A minibinder for a Staphylococcus carboxymuconolactone decarboxylase family protein

The starting design is an 82-residue minibinder that rests mainly on its first helix against a Staphylococcus protein of the carboxymuconolactone decarboxylase family. Structures and binding changes alike are computed, not measured in the lab.

Target: MAIVELSDKGHTPYDRILGHVPKIYENWIALGDVLKKEEFLSAELKEEIRKMLAQNNNCLYCKAKGRPEKKFIDDKSIICIGFVDVFITQKGIMPKSSIELLKENLTEQEMVELFVYITFTNCQHQFGSLMSLQPEDGQ

Starting design: NKKKEEEEEVEYILKRFKAEVAFFKPLAETGDIERLKFIMERVKEMMEFLEELAKKYPQAKEILELVKKLYERVLELLKEKQ

A model of the two together, with the target as the first chain:
């Protein structure tokens, strides 16, 4: 059974639940739209990170076989992906030295954008989980 | 040209593993016993994968050596805490 009835505001079931609180819905969507677009990090990289964060699978074979993967040749993208690879296995607990390693390869703007993207994406998935939404609604 | 695509995918995978090792190193140095055991198991899996990969792709040997060094460090840290 649905946790709550769907409101009239929004397109997807996910959106229509958020639509119960219109101001939150509007700002949630606006932030999501900003984060999807290239600012300091490419949209391509962020989409790959979104797919990685959506996975429940930490199997090395699955990671090595790659699924719907963009191949990145630049060092910044690869270091971001490596960070996310490890971050997922550590449930968000990373030491200062890991953060310092990122700073050696990223500007402060890129690092802040990466962290906001990771945390907001996880927030979106956690909200969907609390509301019992299916993966297609929250991806 | 499947062989060329496979080689490019292997290179990308190796670069990702290299980055993973870089992030696991400071985690190992600051980790408790539970964390170290987790990292040890992940490193064992990486070594198994890289050993098989190195049979066909010699460039995997460099990354394998990085992972082996991390494995040895994790073993040292576990002995110190146990």
């Amino acid at each position: 059974m649905a946790i709550v009835e769907l409101s009239d505001k929004g397109h997807t079931p996910y959106d229509r639940i958020l639509g119960h609180v219109p101001k939150i819905y509007e700002n949630w969507i606006a932030l999501g739209d900003v984060l999807k677009k290239e600012e300091f990090l490419s949209a391509e990289l962020k989409e790959e990170i979104r797919k990685m964060l959506a996975q429940n699978n930490n199997c090395l074979y699955c990671k090595a076989k790659g699924r719907p993967e963009k191949k990145f040749i630049d060092d910044k993208s690869i270091i971001c992906i490596g960070f996310v690879d490890v971050f997922i296995t550590q449930k968000g607990i990373m030491p200062k030295s890991s953060i310092e390693l990122l700073k050696e390869n990223l500007t402060e703007q890129e690092m802040v954008e990466l962290f906001v993207y990771i945390t907001f994406t996880n927030c979106q998935h956690q909200f969907g989980s609390l509301m019992s939404l299916q993966p297609e609604d929250g991806q | 040209n499947k062989k060329k695509e496979e080689e490019e995918e292997v290179e990308y995978i190796l670069k990702r593993f290299k980055a993973e090792v870089a992030f696991f190193k400071p985690l190992a140095e600051t980790g408790d016993i539970e964390r170290l055991k987790f990292i040890m198991e992940r490193v064992k899996e990486m070594m198994e994968f890289l050993e098989e990969l190195a049979k066909k792709y010699p460039q995997a040997k460099e990354i394998l050596e990085l992972v082996k060094k991390l494995y040895e460090r994790v073993l040292e840290l576990l002995k110190e805490k146990q």

Binder helix 1 runs from the target loop at K71 and F72, along the target helix spanning I78 to Q90, to target S97–L102. Binder F23 sits among mostly hydrophobic residues, and binder R16 forms a salt bridge with target D85. From binder helix 2, R35 and F38 reach target Q90 and T89, respectively. Each design changes binder residues in the template, the best design so far, and is compared with it.

(1) If A19P+M46A is made, binding is likely to be poorer. A19 only grazes target I78, I79 and G82, whereas P19 packs against the two isoleucines. Position 46 gains a faint contact with target L60. Proline lacks the backbone NH that a helix needs, which may outweigh the added packing.

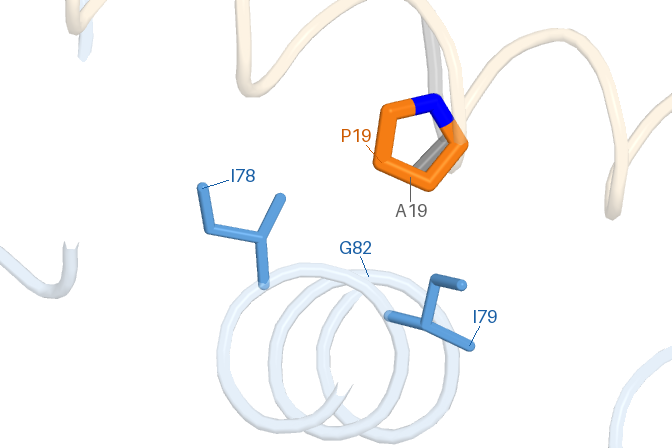
A19P beside target I78, I79 and G82, with the old side chain gray, the new one orange and target residues blue. Throughout, dashed lines are the polar contacts of just the one model drawn; the text counts only contacts that most of the models share.

(2) With I13V+A19R, the modelled complex seems far more loosely bound, and no reliable pose emerges. I13 has no lasting target contact in the template. A long, charged arginine at 19 plausibly fits badly against target I78, I79 and G82.

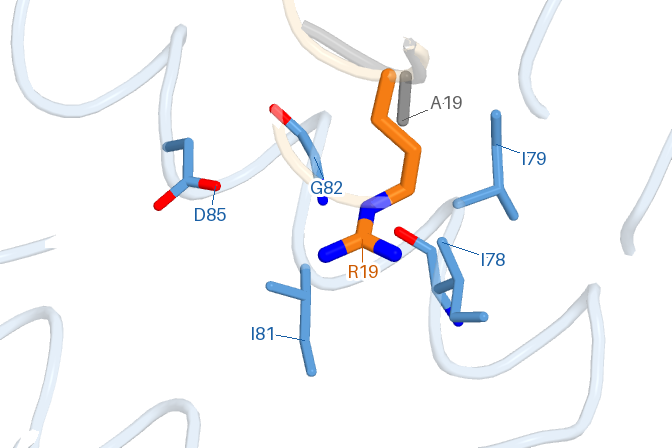
A19R, laid onto the template's pose, with target I78, I79, G82 and D85.

(3) Variant A19V+M46V is predicted to be affinity-lowering. V19 packs against target I79 and G82, while position 46 stays off the interface. Binder E20 loses its packing with target D85, and F23 with target L102. Shortening M46 could disturb the binder's own packing, but the two changes are not separated.

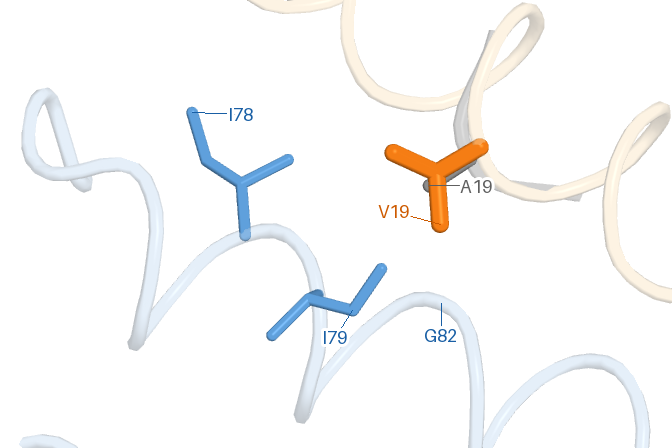
A19V with target I78, I79 and G82.

(4) Relative to the template, K15Y+F38M weakens the predicted association. The pose shifts: position 15 leaves target I78 for K71, I81 and a hydrogen bond to the F72 backbone, and position 38 moves from target T89 to P95. Binder Y12 gives up target K71 and F72 for E48, P68 and E69, so the new contacts come at the expense of existing ones.

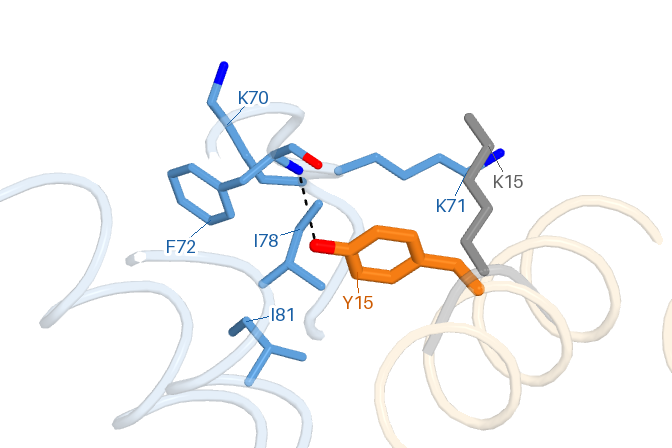
K15Y with target K71, F72, I78 and I81, the old binder laid onto the new pose.

(5) E5D+F24P is expected to weaken the complex greatly, leaving its arrangement uncertain. In the template, E5 only brushes target K71, while F24 lies against target V86. Proline at 24 removes an aromatic ring and probably distorts the helix beside F23.

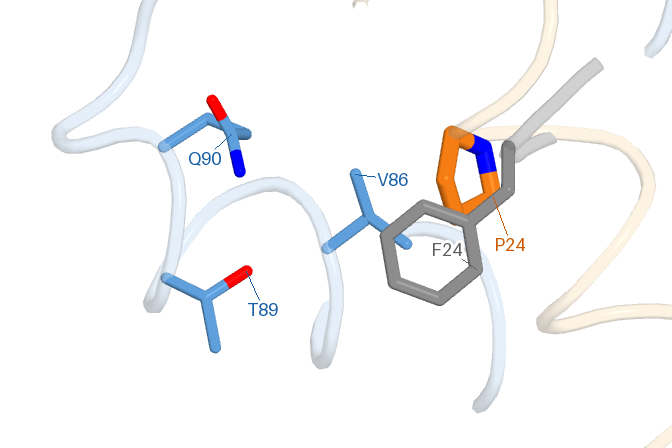
F24P with target V86, T89 and Q90.

(6) If F23V+T30V is made, binding is likely to be much poorer, and the binder cannot be placed reliably. T30 is marginal to target P95, but F23 contacts target I79, G82, F83, V86, S98, L101 and L102. Valine is probably too small to fill that pocket.

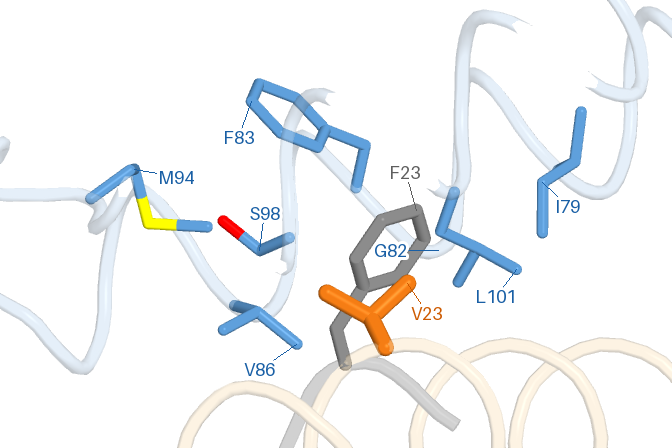
F23V among target I79, G82, F83, V86, S98 and L101.

(7) With R16H+A19I, the modelled complex seems far more loosely bound and has no dependable pose. Histidine, shorter and mostly neutral, is unlikely to keep the R16 salt bridge to target D85. Isoleucine at 19 may also crowd the helix around target G82.

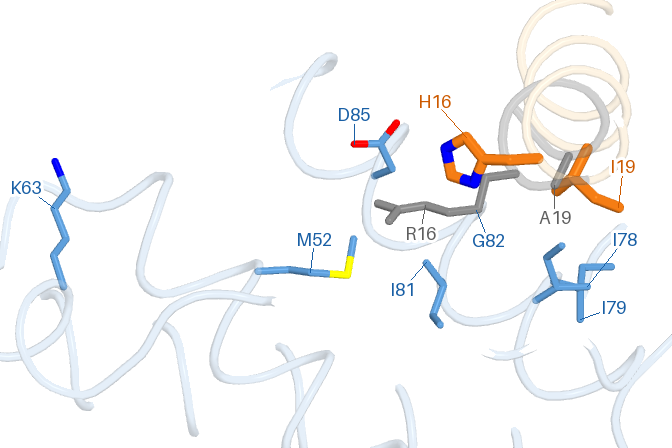
R16H+A19I with target I78, I79, I81, G82 and D85.

(8) Variant A22V+F23M is predicted to be strongly affinity-lowering, with no clear binding mode. Flexible methionine is hydrophobic but may not reproduce the flat ring of F23 in its pocket. A22 lightly touches target L101, and valine there could add strain, since it favors helices less.

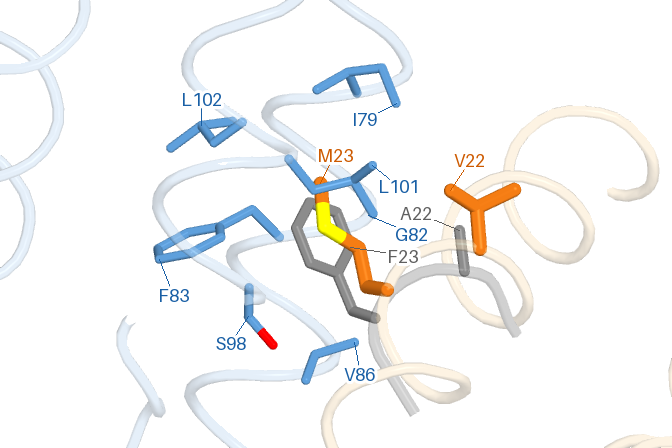
A22V+F23M with target F83, V86, S98, L101 and L102.

(9) Relative to the template, R16K+L27I strengthens the predicted association, and this design becomes the template. K16 keeps the packing on target I81 and the salt bridge to D85, and I27 keeps target Q90, M94 and P95. Binder E20, F24 and F38 gain target G82, T89 and Q90, respectively, while R35 stops packing on Q90. These conservative changes may let the binder seat more closely.

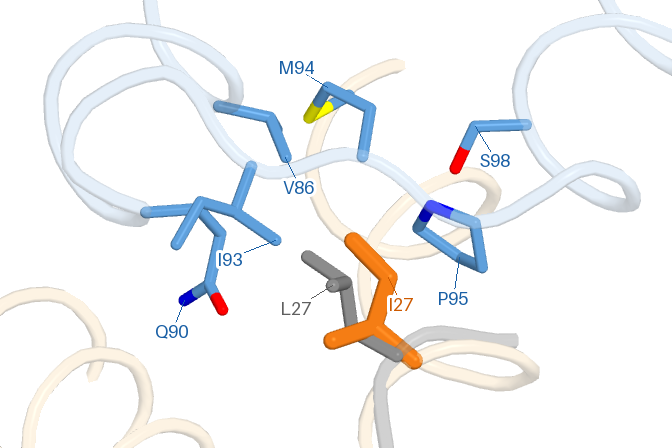
L27I with target Q90, M94 and P95.

(10) K16E+E20L is expected to weaken the complex greatly. E16 loses the salt bridge to target D85 and only skims target I78 and I81. L20 removes a like charge near D85 but loses target V86. The pose shifts, and binder F23 leaves target L102. Charge reversal at 16 is a plausible cause.

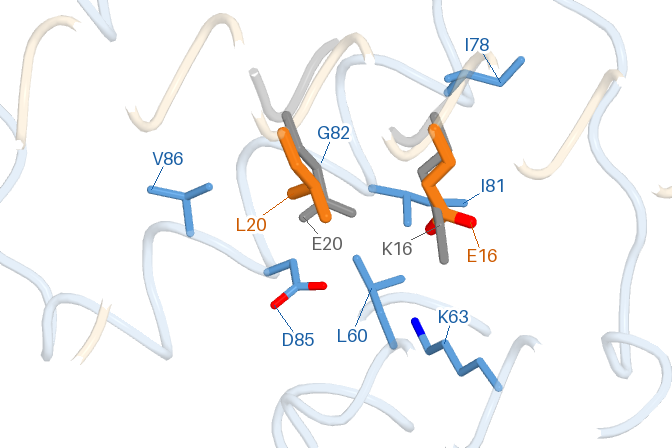
K16E+E20L with target I78, I81, G82, D85 and V86.

(11) If Y12V+F23N is made, binding is likely to be much poorer, and no convincing pose is found. Both changes remove aromatic rings: Y12 covers target K71, F72, I78 and I81, and F23 fills the hydrophobic pocket, which polar asparagine should suit poorly.

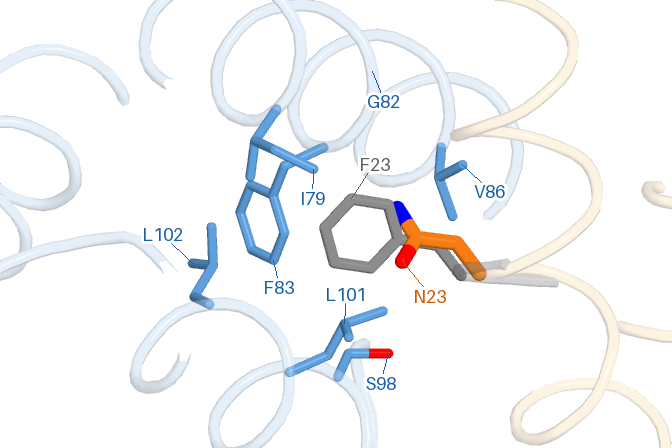
F23N, laid onto the template's pose, with target I79, F83, V86, L101 and L102.

(12) With I27M+R35V, the modelled complex seems far more loosely bound. M27 trades target M94 for V86. V35 cannot make the hydrogen bonds that R35 forms with the side chain and backbone of target Q90, and it loses target I93. Binder E20 and F24 also shed packing. The missing polar contacts may explain part of the decline.

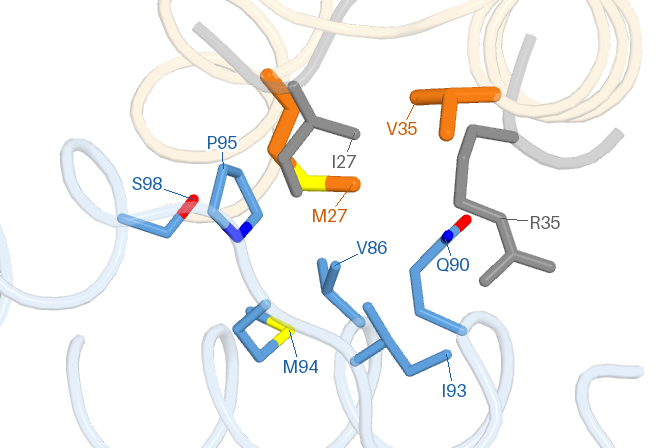
I27M+R35V with target V86, Q90, I93, M94 and P95.

(13) Variant R35Q+F38D is predicted to be affinity-enhancing and becomes the template. Q35 hydrogen-bonds to target Q90 through both side chain and backbone and packs against it. D38 replaces the packing of F38 on target T89, Q90 and K91 with a salt bridge to K91. This polar edge of the site appears to suit polar partners.

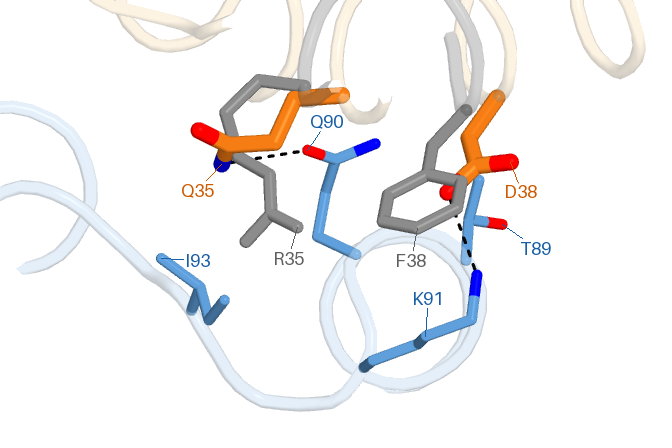
R35Q+F38D with target T89, Q90, K91 and I93.

(14) Relative to the template, A19V+P26K strengthens the predicted association, and both changes are carried forward. A19 has no lasting contact here, whereas V19 packs on target I79 and G82, taking them over from binder F23. P26 touches only target S97, while K26 also reaches S98 and L101, and removing proline may regularize the helix. A19V also appears in design 3, so its effect may depend on context, or the accompanying changes may decide both outcomes.

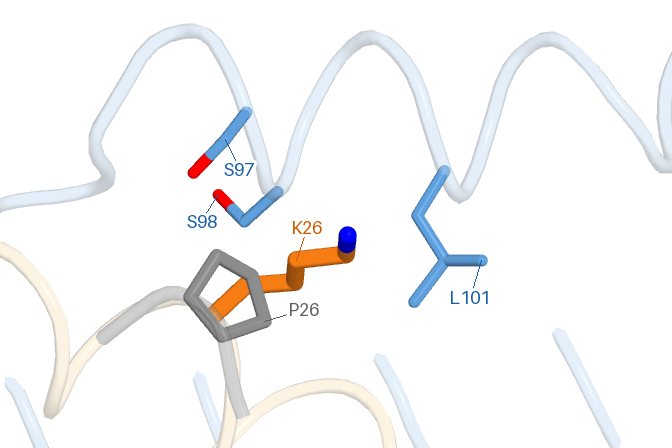
P26K with target S97, S98 and L101.

(15) E9V+K16L is expected to weaken the complex. Two salt bridges go, from E9 to target K65 and from K16 to target D85. V9 instead packs on target P68, and L16 on target L60, I78 and I81. New bridges from binder E5 to target R67 and binder R42 to target D85 apparently do not compensate.

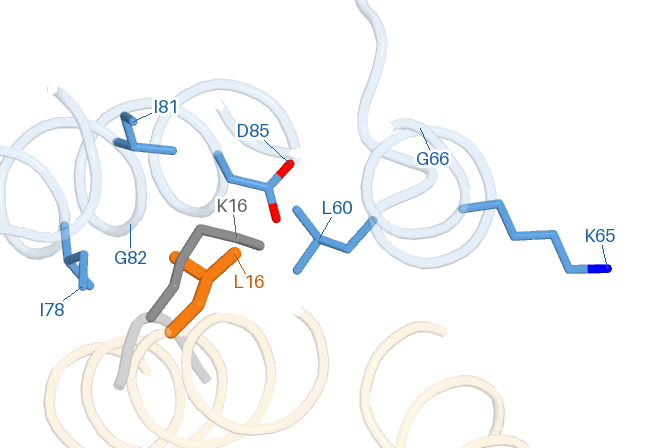
K16L with target L60, I78, I81 and D85.

(16) If K16A+E29A is made, binding is likely to be much poorer. A16 touches target L60 but loses I81 and D85, although binder R42 again pairs with D85. E29 has only a faint contact with target S97 to lose, which points toward position 16. Unlike leucine, alanine gives up the I81 packing as well as the charge.

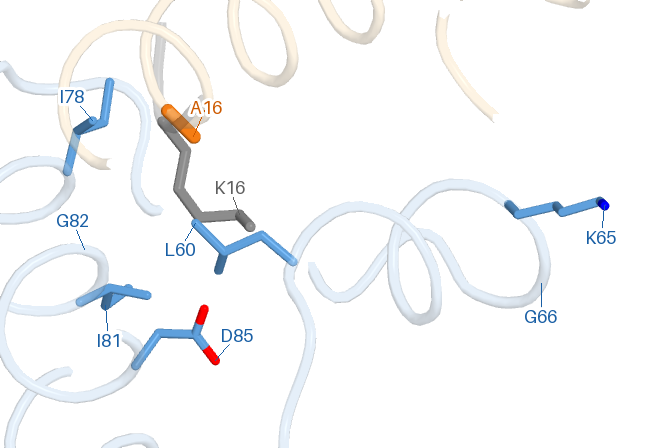
K16A with target L60, I81 and D85.

(17) With K15E+E20M, the modelled complex seems far more loosely bound, and its pose is unresolved. In the template, K15 packs on target I78, and E20 on target G82, D85 and V86. Removing the like charge beside D85 does not rescue this design, and the contacts do not show which change is responsible.

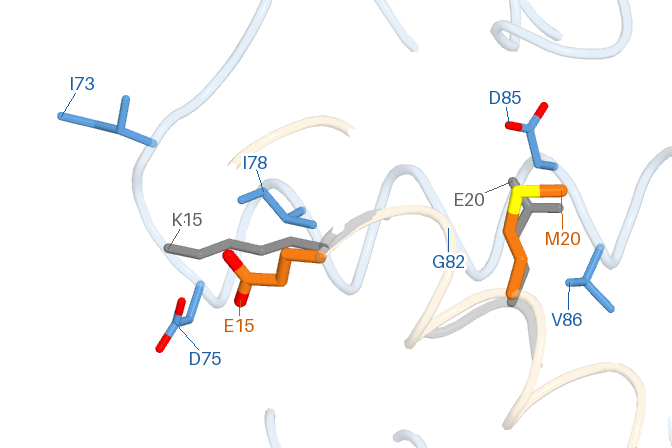
K15E+E20M, laid onto the template's pose, with target D75, I78, D85 and V86.

The best overall is design 14, carrying R16K+A19V+P26K+L27I+R35Q+F38D. It is predicted to bind far better than the starting design, with a confidently modelled interface.

Final design: NKKKEEEEEVEYILKKFKVEVAFFKKIAETGDIEQLKDIMERVKEMMEFLEELAKKYPQAKEILELVKKLYERVLELLKEKQ

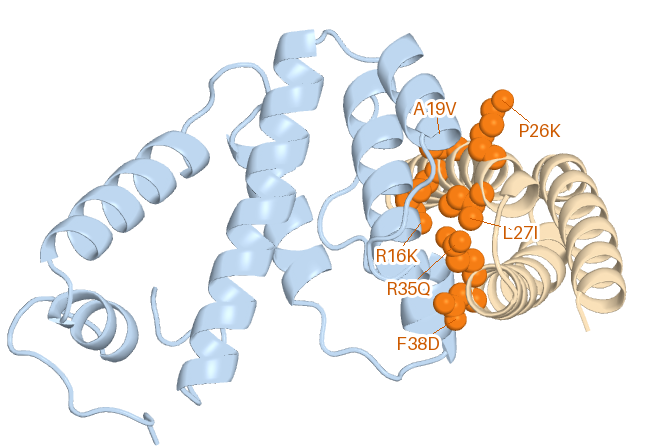
The final complex, with the target pale blue, the binder pale orange and side chains that differ from the start as orange spheres.

Because changes come in pairs, single-position preferences are inferences. The predictions favor an intact binder helix 1 with phenylalanine at 23, against target F83, V86, L101 and L102, and a long, positive side chain at 16, covering target I81 and pairing with D85. Around these, they favor aromatic residues at binder 12 and 24, valine at 19 against target I79 and G82, lysine at 26 along target S97, S98 and L101, and isoleucine at 27 against target M94 and P95. At the edges they favor polar partners: binder E9 for target K65, Q35 for target Q90 and D38 for target K91.

The predictions disfavor new prolines in helix 1, bulky residues at 19, replacing F23, and losing the charge at 16 or the hydrogen bonding at 35. Binder K15 and E20 are best retained, since no design replacing either improves on its template, even though E20 lies close to target D85.